Side-chain substitutions in an antibody Fv modelled against a Monoglobus pectinilyticus phage protein

A phenylalanine near the start of a helix is the landmark of this site on a phage protein from Monoglobus pectinilyticus. In the starting design, an antibody Fv, both chains meet around its ring. Nothing here has been assayed: the structures and all effects on binding are a model's predictions.

Target sequence: MAKDIENILTIKINGKEVQSRPFAFEDYADMQDKHLRGHSGACKLCYGVLISMFKGTAANKEYIDTMSIAEKDMLCRKLLDIYLNTISEVNELIKNQ

Starting design: VH: QVQLKESGPGLVAPSQSLSITCTVSGFSLTNSRVNWVRQPPGKGLEWLGMISSGGILFYNSALKSRLSISKDNSKSQVFLKMNSLHTDDTARYYCARLSSSEDDYWGQGTTLTVSS VL: DIQMTQSPASLSASVGETVTITCRASGNVKGILAWYQQKQGKSPQLLVYYANNLADGVPSRFSGSGSGTQYSLKINSLQPEDFGSYYCQHSVQKPLTFGGGTKLEIK

Numbering is sequential along each chain rather than by an antibody convention. The landmark, target Phe25, touches heavy-chain Met50 and Phe58 and light-chain Lys94 and Leu96. Further along the helix, target Glu26, Asp30 and Asp33 meet polar groups of the heavy chain, while the preceding loop, with Arg21, Pro22 and Ala24, faces the light chain. Each mutant is built on the running best and compared with it.

1. When introduced into this binder, light-chain Ile32 to Val is predicted to improve binding. Both side chains, in CDR-L1, rest against target Pro22 and Ala24, so the contacts do not explain the gain. Perhaps the shorter one fits more easily beside the loop. Val32 is carried forward.

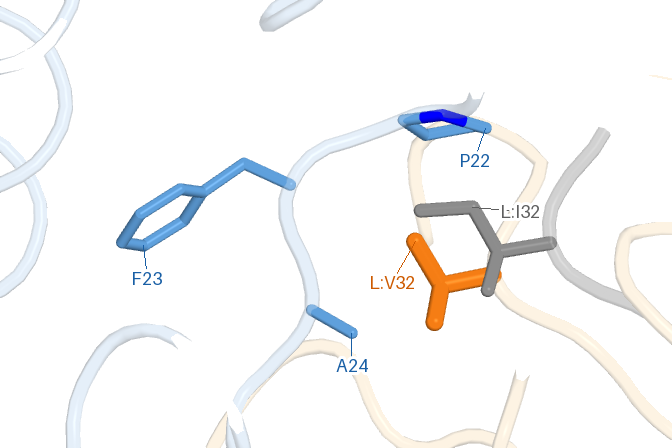
Light-chain Ile32 to Val beside target Pro22, Phe23 and Ala24, with the old side chain gray, the new one orange and target residues blue. In every panel, a dashed line is a polar contact in that particular model; some don't hold up in repeat predictions, and the text doesn't count them.

2. With heavy-chain Ser99 to His and light-chain Lys30 to His, Val32 to Ile and Gln93 to Val, predicted affinity sinks below the running best. The pose shifts. Light-chain position 30 gives up its salt bridge to target Glu89 and moves to Arg21 and Pro22, while Ile32 meets Arg21 and Glu26. Heavy-chain Asn31 gains a hydrogen bond to target Arg37, and Arg33 a salt bridge to Glu26, but heavy-chain Ser52 and Gly54 lose their bonds to target Asp33. That loss may outweigh the gains, though no single substitution can be blamed.

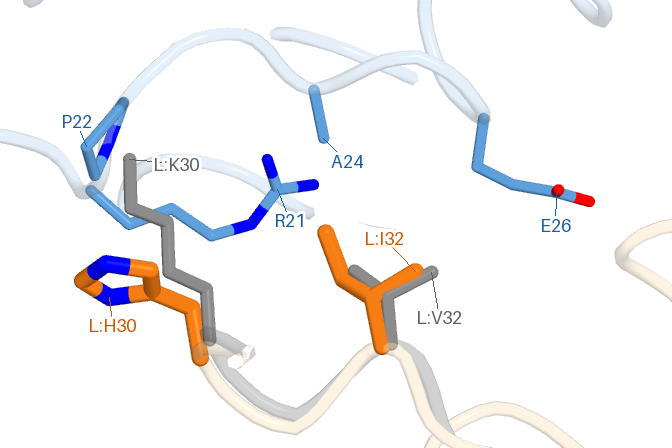
Light-chain Lys30 to His and Val32 to Ile near target Arg21, Pro22, Ala24 and Glu26, with the old binder laid onto the new pose.

3. The heavy-chain Ser100 to Thr mutant's computed affinity is maintained. In CDR-H3, serine hydrogen-bonds to target Glu26, partly through the backbone. Threonine instead leans against Glu26 and bonds to target Arg21, apparently an even exchange. Ser100 stays.

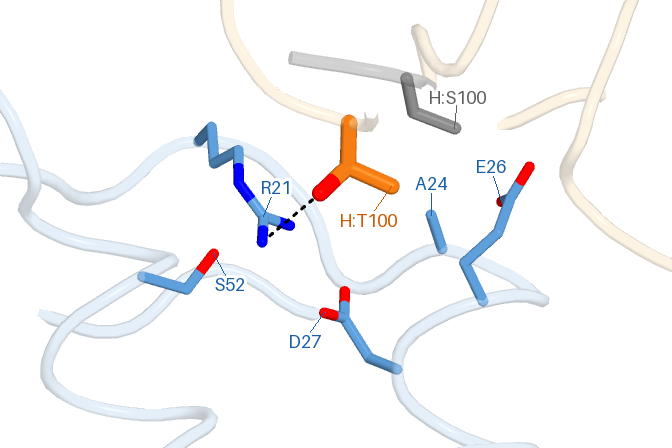
Heavy-chain Ser100 to Thr among target Arg21, Ala24, Glu26, Asp27 and Ser52.

4. The light-chain Lys30 to Leu mutant, modelled with the target, is seemingly no different as a binder. Lysine touches target Glu6 and forms a salt bridge with Glu89, whereas leucine lies against Asn7 with a backbone hydrogen bond. The charge pair therefore appears replaceable, although Lys30 is retained.

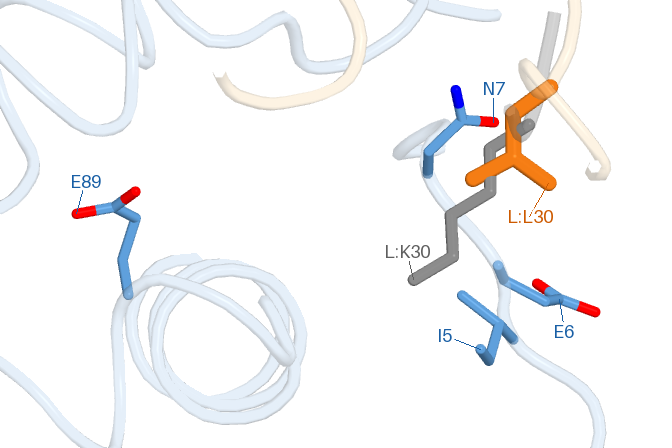
Light-chain Lys30 to Leu near target Ile5, Glu6, Asn7 and Glu89.

5. Introducing heavy-chain Ser101 to Trp has no clear predicted effect on binding. Serine only grazes the target, while the indole spreads across target Arg21, Ala24, Glu26 and Asp27. Light-chain Tyr50 gains a hydrogen bond to the backbone of target Pro22, but light-chain Val32 loses touch with that proline. Covering a largely charged patch may bring little hydrophobic reward, and the running best stands.

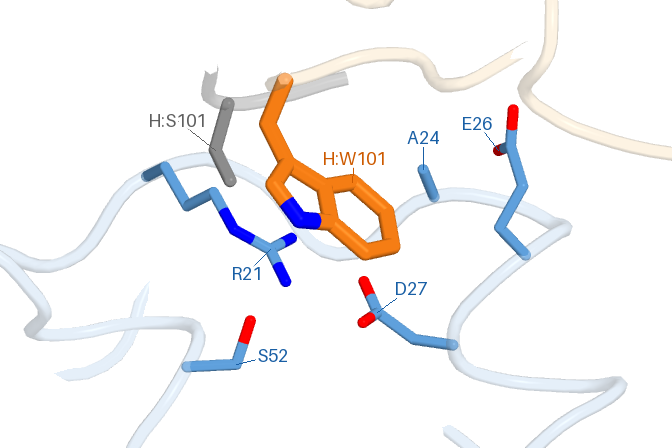
Heavy-chain Ser101 to Trp with target Arg21, Ala24, Glu26, Asp27 and Ser52.

6. With heavy-chain Phe58 to Leu and Ser99 to Leu, and light-chain Tyr50 to Trp and Ser91 to Val, predicted affinity falls far below the running best. The model cannot place this mutant reliably, so its contacts are unknown. Beforehand, Phe58 covers target Phe25, Tyr28 and Ala29, Tyr50 bonds to target Arg21, and Ser91 pairs backbone to backbone with Phe25. Disturbing both sides of that ring may be too much, and the set is discarded.

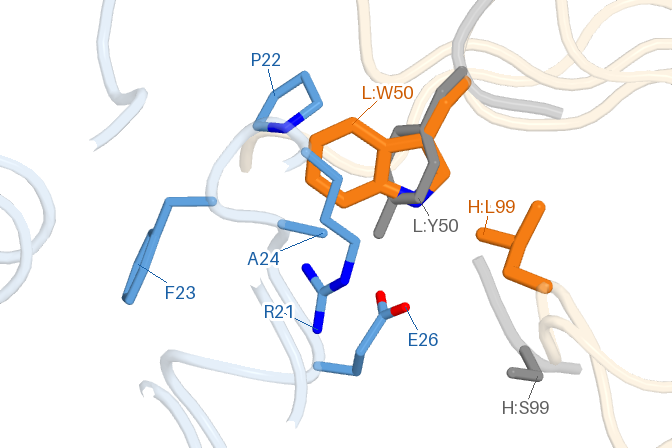
Light-chain Tyr50 to Trp and heavy-chain Ser99 to Leu, laid onto the earlier pose near target Arg21, Pro22, Phe23, Ala24 and Glu26.

7. The heavy-chain Ile56 to Gln mutant's modelled affinity is essentially unchanged. Isoleucine, in CDR-H2, contacts target Gln32, Asp33 and Leu36, while glutamine keeps only Leu36. The wider contact seems to contribute little, but Ile56 remains.

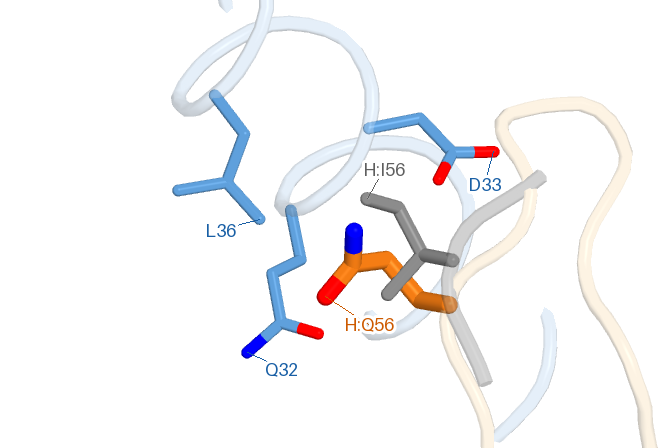
Heavy-chain Ile56 to Gln beside target Gln32, Asp33 and Leu36.

8. The mutant combining heavy-chain Arg33 to Lys, Gly54 to His and Ile56 to Arg with light-chain Val32 to Met is, as modelled, a much weaker binder. No trustworthy pose emerges. In the running best, Arg33 forms a salt bridge with target Asp30, and the Gly54 backbone bonds to target Asp33. Lysine may not reproduce the first geometry, and histidine may crowd the second, but the causes cannot be separated. None is adopted.

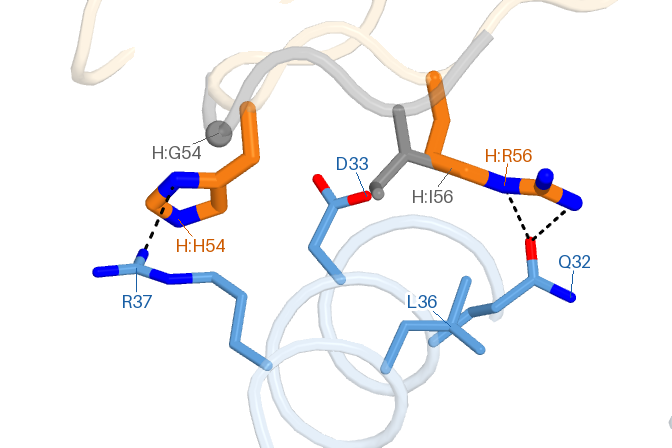
Heavy-chain Ile56 to Arg and Gly54 to His near target Gln32, Asp33, Leu36 and Arg37.

9. Introduced together, heavy-chain Phe58 to Leu and Ser101 to Ala and light-chain Ser91 to Glu and Val92 to Ala are predicted to impair binding severely. The placement is again too uncertain to read. Ser101 and Val92 make only glancing contacts beforehand, so suspicion falls on losing the Phe58 ring and on putting an acid at position 91, close to target Phe25 and Glu26. The running best is unchanged.

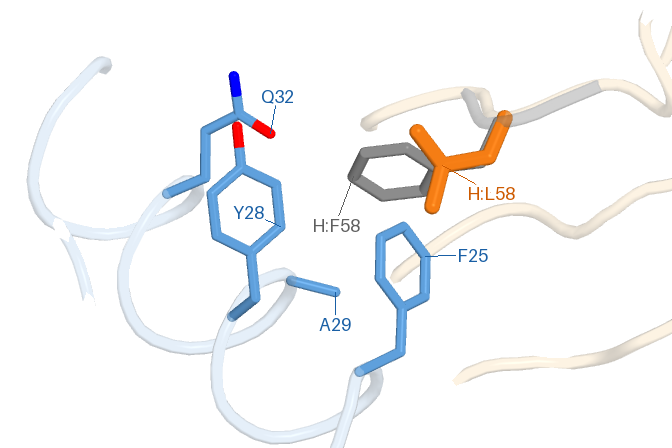
Heavy-chain Phe58 to Leu, laid onto the earlier pose beside target Phe25, Tyr28, Ala29 and Gln32.

10. With heavy-chain Phe58 to Leu alone, predicted affinity sinks below the running best. Leucine still reaches target Phe25 but no longer Tyr28 or Ala29, suggesting that a broad, flat ring is needed to span this helix face. The loss is smaller than in mutants 6 and 9, so their other substitutions probably add damage. Phe58 stays.

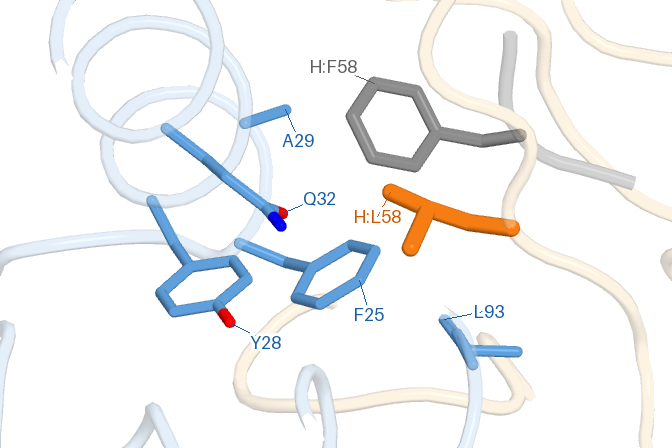
Heavy-chain Phe58 to Leu with target Phe25, Tyr28, Ala29, Gln32 and Leu93.

11. With heavy-chain Ser53 to Ala, Gly55 to Glu, Phe58 to Val and Ser99 to Val, computed affinity decreases. Ala53 lacks the hydroxyl that bonded to target Asp33, and Glu55 brings a like charge near that aspartate. Val58 retains only target Phe25, as leucine did, and Val99 makes no lasting contact. Several of these changes could contribute, and none is kept.

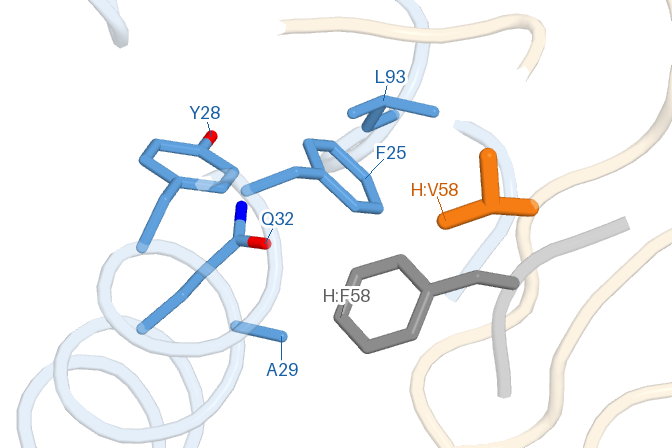
Heavy-chain Phe58 to Val with target Phe25, Tyr28, Ala29, Gln32 and Leu93.

12. The mutant carrying heavy-chain Gly54 to Ser, Phe58 to Ile and Ser101 to Asn with light-chain Leu96 to Phe is seemingly a far weaker binder in the model. It has no dependable pose. Positions 58 and 96 both border target Phe25, so removing a ring from one and adding a ring to the other may distort its pocket. Serine could also disturb the turn facing target Asp33. The set is dropped.

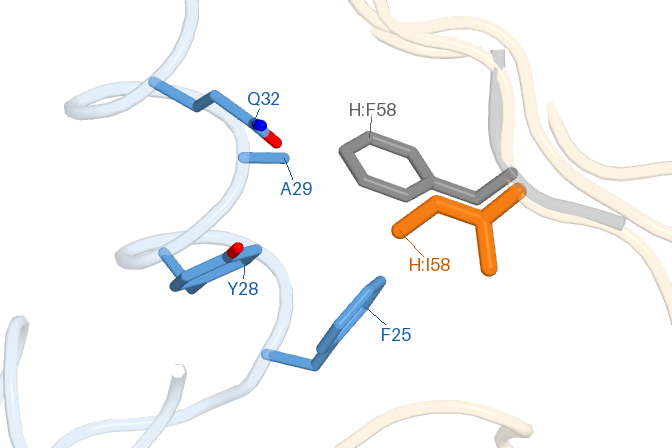
Heavy-chain Phe58 to Ile, laid onto the earlier pose beside target Phe25, Tyr28, Ala29 and Gln32.

13. When introduced alone, light-chain Leu96 to Met has no appreciable predicted effect on binding. Both side chains, in CDR-L3, lie against target Phe25, and their similar size and nonpolar character probably make them interchangeable. Leu96 remains in the running best.

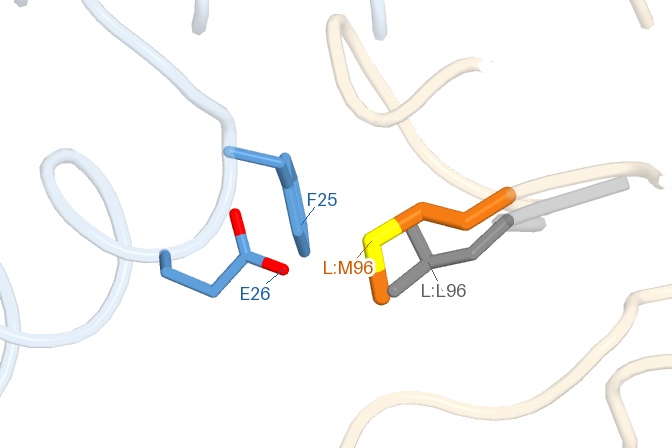
Light-chain Leu96 to Met beside target Phe25 and Glu26.

14. The heavy-chain Phe58 to Tyr mutant's predicted affinity rises above the running best. Tyrosine preserves the contacts with target Phe25, Tyr28 and Ala29, consistent with a preference for an aromatic ring. No new hydrogen bond appears, so the advantage of the hydroxyl is unexplained. Tyr58 is carried forward.

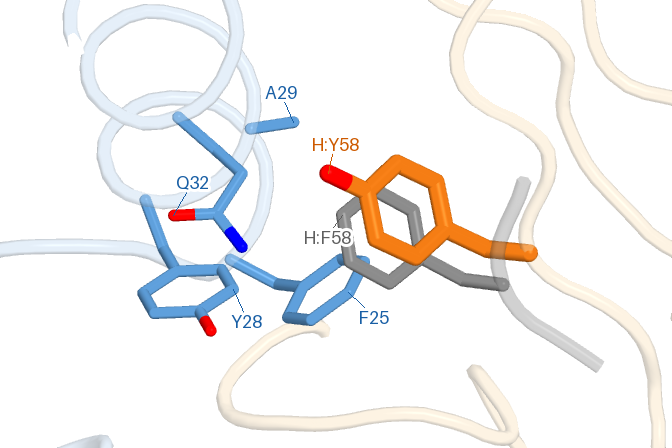
Heavy-chain Phe58 to Tyr against target Phe25, Tyr28, Ala29 and Gln32.

15. With light-chain Tyr50 to Phe, Gln93 to His, Lys94 to Ser and Leu96 to Pro, computed affinity increases. Phe50 forfeits the hydrogen bond to target Arg21 but lies across Arg21, Pro22 and Ala24. His93 brushes target Phe25, Val90 and Leu93, while Ser94 and Pro96 maintain their predecessors' contact with Phe25. Compact residues may cradle that ring more snugly, but the credit belongs to the group, which is carried forward whole.

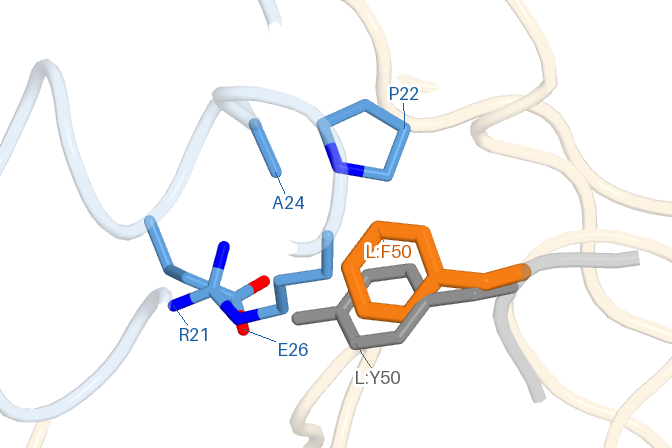
Light-chain Tyr50 to Phe with target Arg21, Pro22, Ala24 and Glu26.

Mutant 15 is the best design overall, with a confidently modelled interface and predicted binding far better than at the start. It combines heavy-chain Tyr58 with light-chain Val32, Phe50, His93, Ser94 and Pro96.

Final design: VH: QVQLKESGPGLVAPSQSLSITCTVSGFSLTNSRVNWVRQPPGKGLEWLGMISSGGILYYNSALKSRLSISKDNSKSQVFLKMNSLHTDDTARYYCARLSSSEDDYWGQGTTLTVSS VL: DIQMTQSPASLSASVGETVTITCRASGNVKGVLAWYQQKQGKSPQLLVYFANNLADGVPSRFSGSGSGTQYSLKINSLQPEDFGSYYCQHSVHSPPTFGGGTKLEIK

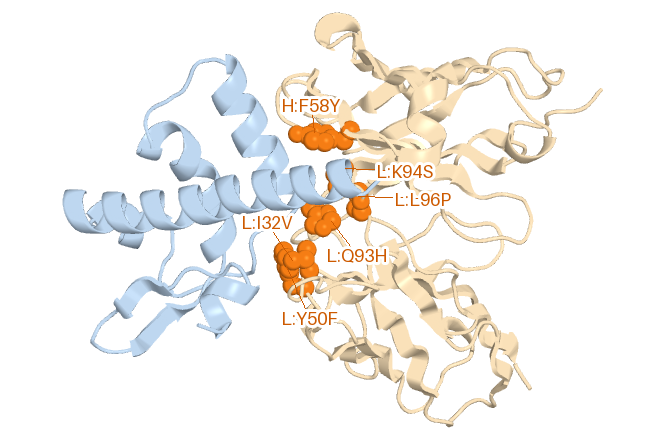
The whole final complex, with the target pale blue, the binder pale orange and side chains that differ from the start as orange spheres.

For this target, the predictions favor enclosing Phe25 between both chains. Heavy-chain position 58 calls for an aromatic ring that also reaches target Tyr28 and Ala29, with tyrosine preferred. Heavy-chain Met50 and light-chain Ser94 and Pro96 complete the enclosure, and light-chain Ser91 supplies a backbone hydrogen bond. Against the target's Arg21 to Ala24 loop, the favored arrangement is a small valine at light-chain 32 and a ring at light-chain 50, which need not carry a hydroxyl.

The target's acids are met by heavy-chain donors: Arg33 for Asp30, Ser99 and Ser100 for Glu26, and Ser52, Ser53 and the Gly54 backbone for Asp33. Mutants that disturb the Asp33 network fare worse, though always with other changes present. The single substitutions at heavy-chain 56, 100 and 101 and light-chain 30 are tolerated without predicted gain. The predictions argue against aliphatic residues at heavy-chain 58 and, less certainly, against replacing heavy-chain Gly54 or light-chain Ser91.